Student: The target is the aNOP56 subunit of the C/D box methylation guide ribonucleoprotein complex: MFYYLKLIEIFMKCYLVTTFIGVFALDENNKIISFKPFPKDPEKISEKIKSEKIIKEEAELIEELKKKGFDDFVFSVQREGVKFEKENKAENFVRENFSNLALQYKFVESQAELNQLLTKVGIELAKEKIKKAVERDKLVIQAINAVDEINKCLNIFIERLREWYSLHFPEMDRIVKDHEKFAKIVKEFGSRDRIKELKDFAEKSMGAELKEEDIKIIQELSSQIVNLYSLKEKIEKYLEKVLKEIAPNLTELLGATLTAKLIAKAGGLEKLARMTSSTIQLLGAEKALFKYLHGKGKLPKHGLIFMSSYVQKVPEKYRGKVARALASKLSMAAKIDCYSKENRSEKIKKELEERIKEILSKK

The starting design is a 76-residue minibinder: NEEEEAFLAYLNAEDKTFELAEKYKGWFIYVFRVLLEDGSIRFVAEGMNEKDENPFWVMADSAEEALEKARERLDS

Here is the predicted structure of the unmutated complex.
């Protein structure tokens, strides 16, 4: 019964196989029905290969083959709104015969020409991945600069809040050392008498009783401080998400915040990737290095990477060697993140940890 | 000595442009076009591996030649 119904429905199936030289249309018997060549331009070929939408050559073949009675089209590549089958029989046939087809359809005159073209297309595809990542690293630089600026504002505002509120409840400044918690308590409760957790201190407070209007304006400042802490957290989460996408190897070694600072100090992910390990080791110590070169200080041993837990966790006498080892792995991680786009972070991290153990085992 | 010359060429270059990357025998090879202080253009390949803290450097007159030198360095 099911067989009979399928035999009555007449569907002419066509496979569209997109390759580096163009689009082949094949029937169910692997007979090539038509071919639309690409321009012989590596940059244009790379654009067609990476497209998310149906390309000109695919659309032209669909229109041509619809006129010949084909109404069911299967793509070898993913495009928006198409039927896709990975490694279908038509794709396999074309792949097995690719060099011969390139010569047969006179796309190239020799195998050597084909090899050179494929190499150039591969280079263009790699360049596009790098360009895409570089654009997002500019967003990372803006975001980490904003976090640093928010921190400076918070330092100023929390000091004002603590001084202002201490006119009312001076004891709280000593008790609540966490700045964010301090601001949240003032925002939520206002008057010291409403802070149940500090009731005993409030009853014995040496501070003034303030009018409600005085407390309310202090609470307005506190509310903005709490909002800045919240914004900082949101930006930090954004940084973690973006950096896991564009720089997973660096992020695994340094975490998102320190990776973002390193990229910002270098002026971009690619600029960081082009640095030697010794340059990375001292990145962020430029003022100390300038002073040394002009006879006004000592040679710095490390810069921003000093803040890494790997460096902080070891005794001071090993920090120079650990910083050098870390900088070597960061140099590799930066190049992989920028140029290779692989996640090798577990291997790099493991080798770093083994190197640190070796450093610590020496007398 | 030749590898030191390649490293110094990279370090002291006026400009560096990424050309290509290749994985070979477990190593990453990165080739850069470098503009030297005298205005000449050379190509430097850097070879890196997770297990070896020390990269190696080779220099040539084309990106393809620098890559081949890096492969030969790893084959020996």
């Amino acid at each position: 019964m099911f067989y009979y119904l399928k035999l009555i429905e007449i569907f002419m199936k066509c496979y569209l196989v997109t390759t580096f030289i163009g689009v082949f249309a094949l029937d169910e018997n692997n007979k090539i029905i038509s071919f639309k060549p690409f321009p012989k331009d590596p940059e244009k070929i790379s654009e067609k290969i990476k497209s998310e939408k149906i390309i000109k050559e695919e659309a032209e073949l669909i229109e041509e083959l619809k006129k010949k009675g084909f109404d069911d089209f299967v793509f070898s590549v993913q495009r928006e709104g198409v039927k896709f089958e990975k490694e279908n029989k038509a794709e396999n046939f074309v792949r097995e015969n690719f060099s011969n087809l390139a010569l047969q359809y006179k796309f190239v005159e020799s195998q050597a020409e084909l090899n050179q073209l494929l190499t150039k297309v591969g280079i263009e595809l790699a360049k596009e991945k790098i360009k895409k990542a570089v654009e997002r690293d500019k967003l990372v630089i803006q975001a980490i600069n904003a976090v640093d600026e928010i921190n400076k504002c918070l330092n100023i505002f929390i000091e004002r809040l603590r001084e202002w509120y201490s006119l009312h409840f001076p004891e709280m400044d000593r008790i609540v050392k966490d700045h964010e918690k301090f601001a949240k308590i003032v925002k939520e409760f206002g008057s010291r008498d409403r802070i149940k957790e500090l009731k005993d201190f409030a009853e014995k407070s040496m501070g003034a009783e303030l009018k409600e209007e005085d407390i309310k304006i202090i609470q307005e400042l506190s509310s903005q401080i709490v909002n800045l802490y919240s914004l900082k957290e949101k930006i930090e989460k954004y940084l973690e998400k973006v950096l896991k996408e564009i720089a997973p190897n660096l992020t695994e070694l340094l975490g998102a915040t320190l990776t973002a600072k390193l990229i910002a100090k270098a002026g971009g992910l690619e600029k960081l990737a082009r640095m030697t390990s010794s340059t990375i080791q001292l990145l962020g110590a430029e003022k100390a290095l300038f002073k040394y070169l002009h006879g006004k200080g000592k040679l710095p041993k490390h810069g921003l990477i000093f803040m890494s837990s790997y460096v902080q966790k070891v005794p001071e006498k090993y920090r120079g060697k650990v910083a050098r080892a870390l900088a070597s792995k960061l140099s590799m991680a930066a190049k992989i993140d920028c140029y290779s786009k692989e996640n090798r972070s577990e291997k790099i991290k493991k080798e770093l940890e083994e190197r640190i153990k070796e450093i610590l085992s020496k007398k | 000595n030749e590898e030191e010359e390649a490293f110094l060429a990279y370090l002291n270059a006026e400009d560096k442009t990424f050309e290509l990357a290749e994985k070979y025998k477990g190593w990453f090879i990165y080739v850069f076009r470098v503009l030297l202080e005298d205005g000449s253009i050379r190509f430097v390949a850097e070879g890196m591996n997770e297990k070896d803290e020390n990269p190696f450097w080779v220099m040539a007159d084309s990106a393809e030649e620098a890559l081949e030198k890096a492969r030969e360095r790893l084959d020996s």

How does it sit?

Tutor: All structures and binding effects here are computed predictions, not measurements. The binder lays its strands across target helices, around M332, K335 and Y339. Its first helix reaches R274 and T276, and a loop reaches K329 and E351. Residues we name above 100 are the target's, and the rest are the binder's.

Student: Take that as the baseline. On strand 2, F28 rests against M332, I336, S340, E342 and R344. What does F28V do?

Tutor: It is expected to hurt badly, and no reliable bound pose emerges. Valine is probably too short to span that patch.

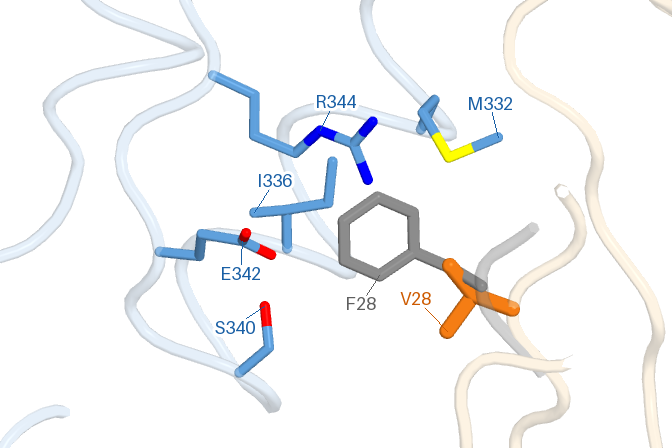
F28V beside M332, I336, S340, E342 and R344, with the old side chain gray, the new one orange and target residues blue. Dashes in these pictures mark polar contacts in a single prediction; some don't hold up in repeat predictions, and the text doesn't count them.

Student: K16, on strand 1, hydrogen-bonds to R274 through its backbone. What about K16Q?

Tutor: This is expected to hurt greatly, leaving the binder's placement uncertain. Glutamine has the same backbone, so that contact doesn't explain the loss.

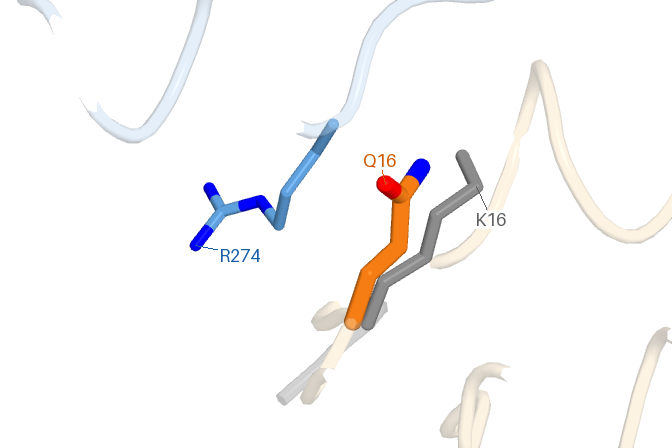
K16Q next to target R274.

Student: Suppose K16R comes with E46D, on strand 3, where E46 forms a salt bridge with K335?

Tutor: The pair is expected to hurt severely, with no trustworthy pose. The shorter aspartate may reach K335 poorly, but either substitution could be responsible.

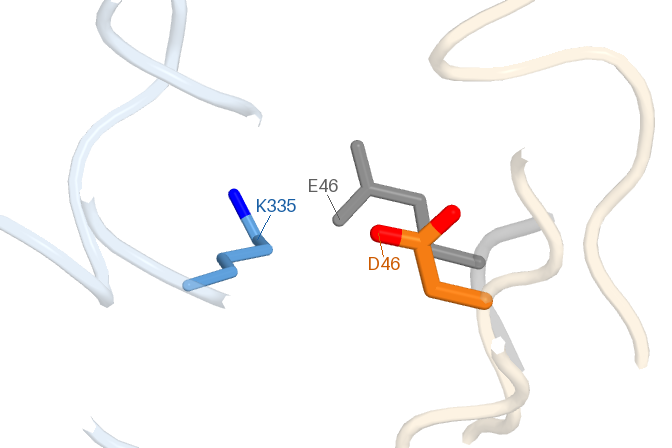
E46D next to target K335.

Student: In the loop, K51 touches E351, while E53 has no steady partner. How does K51Q with E53F fare?

Tutor: That mutant is expected to hurt a great deal and has no clear pose. Removing charges may suit this charged surface poorly, though the effects can't be separated.

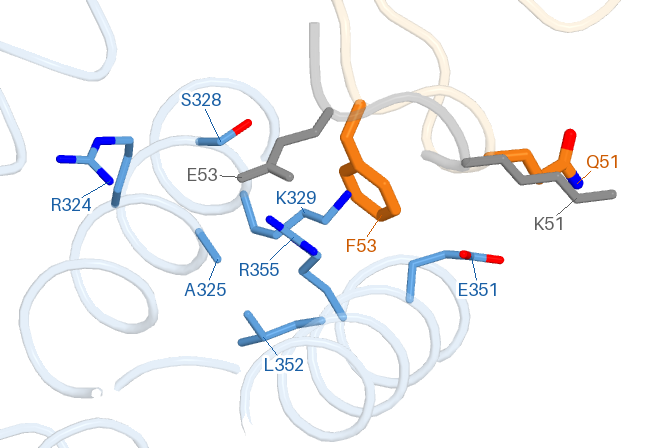
K51Q and E53F laid onto the baseline pose, near K329, E351 and R355.

Student: A21 on strand 1 grazes Y339 and S340, and loop residue N49 grazes M332. What of A21Q with N49H?

Tutor: They are expected to help, and become the baseline. Q21 lies against S340 and hydrogen-bonds to it, H49 still only brushes M332, and M48 picks up S331. Glutamine's longer, polar reach is a plausible reason, although neither substitution appears alone.

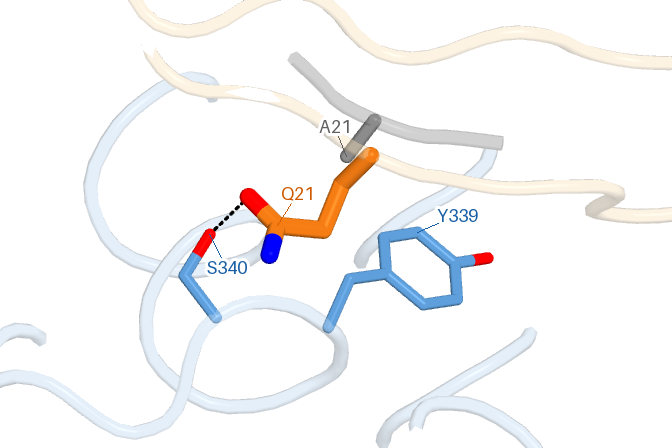
A21Q beside target Y339 and S340.

Student: F18, on strand 1, sits against I130 and Y339. And F18Q?

Tutor: It is expected to hurt sharply, and the docking becomes uncertain. A polar amide probably can't replace a ring against those hydrophobic side chains.

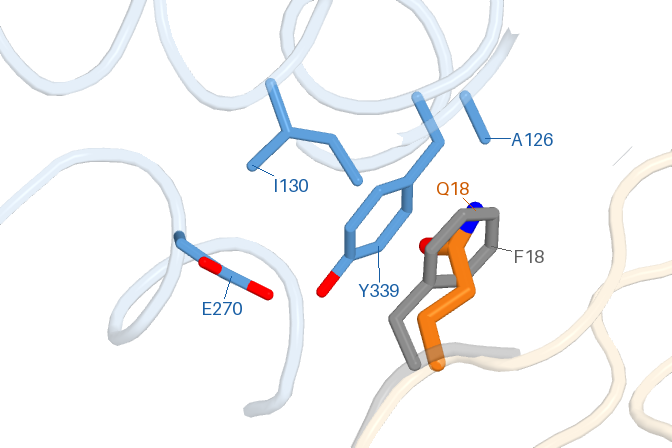
F18Q laid onto the baseline pose, near A126, I130, E270 and Y339.

Student: M48, on strand 3, nestles against S331, M332 and K335. What happens with M48Y?

Tutor: Tyrosine is expected to hurt badly, leaving no dependable pose. Flexible methionine may fit against the helix where a broad, rigid ring cannot.

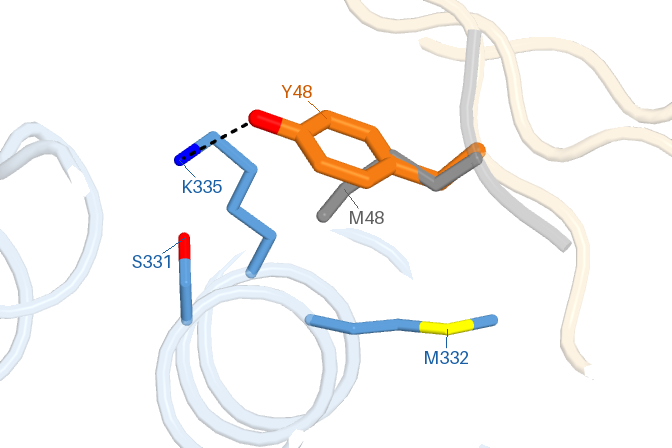
M48Y beside target S331, M332 and K335.

Student: F28 still covers its patch from M332 to R344, and H49 skims M332. What about F28Y with H49R?

Tutor: This mutant is expected to help, so both substitutions carry forward. Y28 keeps most of the packing and adds hydrogen bonds to E342 and R344, while R49 hardly touches M332. K23 no longer sits near the like-charged R344, and M48 loses S331. A hydroxyl meeting the patch's charged edge may explain the gain, but R49 could contribute.

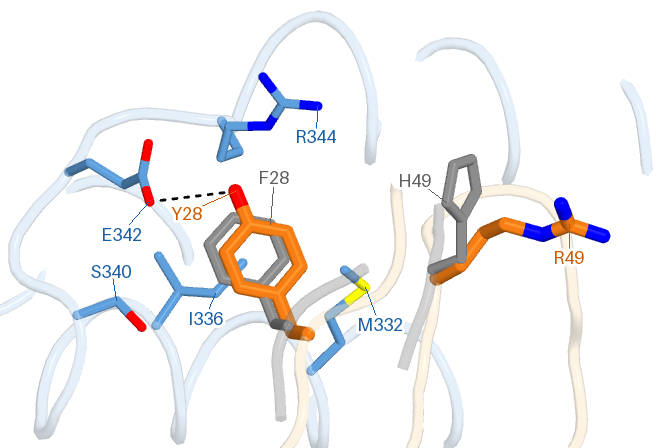
F28Y and H49R with target M332, I336, S340, E342 and R344.

Student: K51 leans on E351. What does K51H do?

Tutor: It is expected to hurt greatly, even though H51 contacts and hydrogen-bonds to both K347 and E351. Losing a positive charge near E351 may outweigh those bonds.

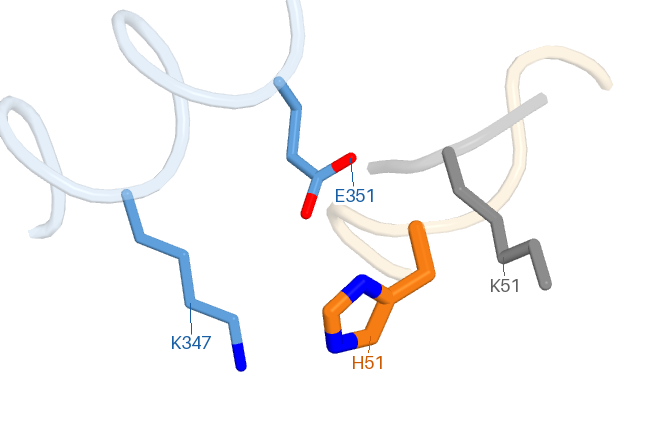
K51H beside target K347 and E351.

Student: And K51Y, at that same contact with E351?

Tutor: That too is expected to hurt greatly. Y51 touches E351 and hydrogen-bonds to K347, while E50 loses contact with I348. Both results suggest that lysine's charge or flexibility matters.

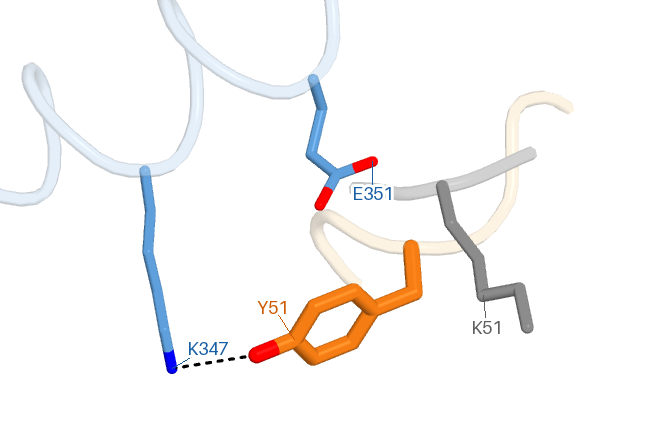
K51Y beside target K347 and E351.

Student: K16 has its backbone bond to R274, and Y28 bonds to E342 and R344. How about K16I with Y28W?

Tutor: Together they are expected to hurt severely. I16 keeps the backbone bond and rests on R274, but W28 loses tyrosine's hydrogen bonds and the M332 contact. Tryptophan may fit poorly, though isoleucine may share the blame.

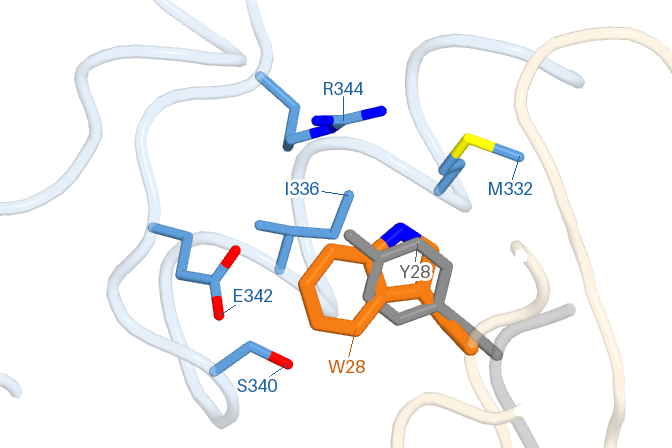
Y28W among target M332, I336, S340, E342 and R344.

Student: What if K16Q accompanies Q21D, changing the residues bonded to R274 and S340?

Tutor: They are expected to make little difference, and the baseline stays. Both bonds persist, D21 forms a salt bridge with K129, and F18 gains A126. K16Q alone is very costly in the starting design, so either aspartate compensates or this baseline is more tolerant.

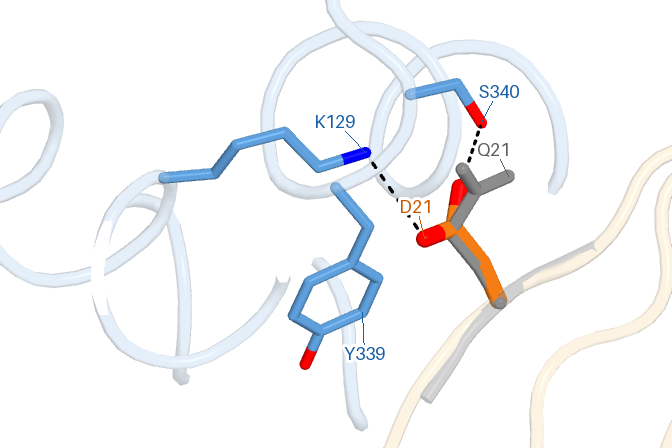
Q21D near K129, Y339 and S340, with the old binder laid onto the new pose.

Student: In this baseline, F18 lies against Y339. What about F18D?

Tutor: It is expected to hurt badly, with no reliable placement. As with glutamine, losing the ring's hydrophobic packing is the likely cause.

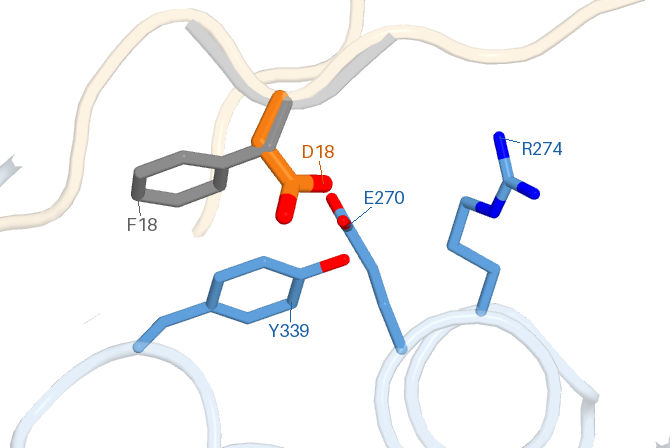
F18D laid onto the baseline pose, near E270, R274 and Y339.

Student: L11, on the first helix, just brushes T276. What does L11E do?

Tutor: It is expected to help, and joins the baseline. E11 presses against T276 and hydrogen-bonds to it, and M48 regains S331. Glutamate probably gives threonine a polar partner that leucine cannot supply.

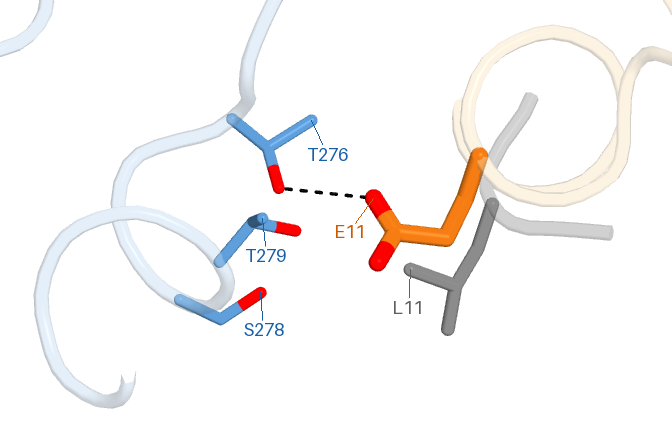
L11E beside target T276, S278 and T279.

Student: F32, on strand 2, contacts K335 and Y339. And F32P?

Tutor: Proline is expected to hurt a great deal, and no convincing pose remains. It removes the aromatic ring and a backbone hydrogen-bond donor, so both packing and strand may suffer.

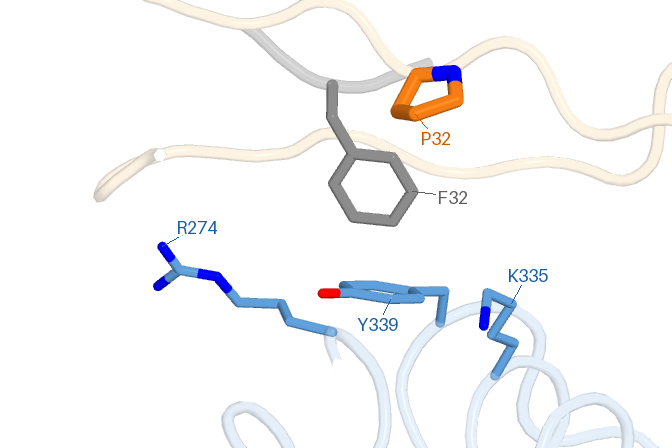
F32P near target R274, K335 and Y339.

Student: Nearby, Y30 lies against K335 and Y339 and hydrogen-bonds to S340. What of Y30F?

Tutor: It is expected to be roughly neutral, so the baseline keeps tyrosine. F30 retains the packing without the bond, suggesting that the hydroxyl is dispensable.

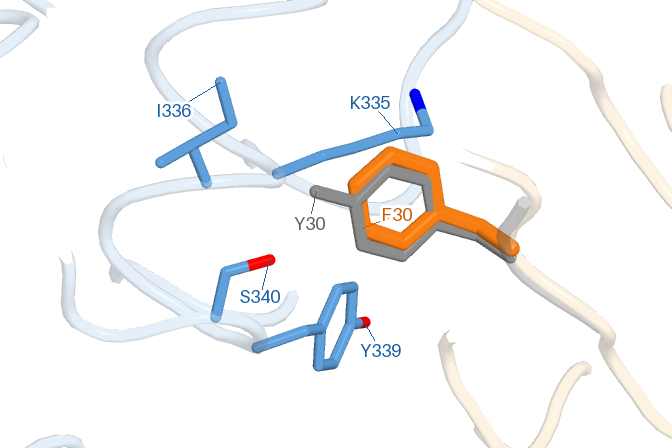
Y30F beside target K335, I336, Y339 and S340.

Student: How about Y30H at that site, with D52A in the loop, where D52 grazes K329?

Tutor: The combination is expected to hurt sharply. H30 still contacts K335 and Y339 but lacks the S340 bond, A52 grazes K329, and K23 stops packing against E342. Phenylalanine manages without that bond, so histidine's smaller, more polar ring or the loss of D52 is a likelier cause.

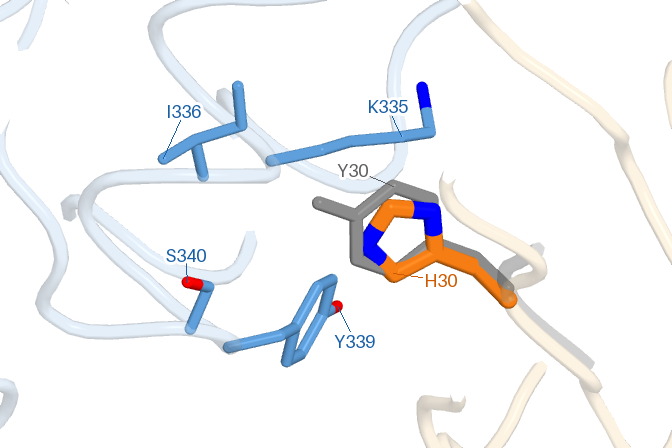
Y30H beside target K335, I336, Y339 and S340.

Student: Which design comes out best overall?

Tutor: The one carrying L11E, A21Q, F28Y and N49R, which is predicted to bind far better than the start: NEEEEAFLAYENAEDKTFELQEKYKGWYIYVFRVLLEDGSIRFVAEGMREKDENPFWVMADSAEEALEKARERLDS

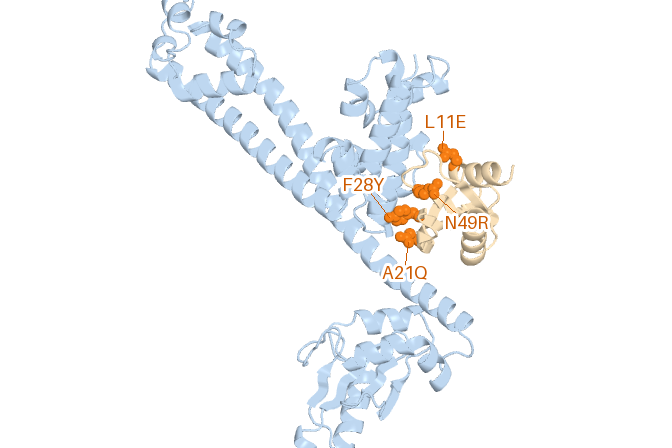
The final complex, with the target pale blue, the binder pale orange and side chains that differ from the start as orange spheres.

Student: So what does this target want from a binder?

Tutor: The predictions favor a hydrophobic strand face: F18 against I130 and Y339, tyrosine or phenylalanine at 30 and F32 against K335 and Y339, and flexible M48 beside M332. At 28 they favor tyrosine, which covers M332 and I336 while bonding to E342 and R344.

Around that face, they favor polar partners: E11 for T276, a side chain at 21 that bonds to S340, E46 for K335, and lysine at 51 beside E351. The evidence for 21, 46 and tyrosine at 28 comes from paired substitutions, and keeping K16 is the cautious choice.

They disfavor valine at 28, polar residues at 18, proline at 32, and rings at 48 or 51, even where a ring adds hydrogen bonds.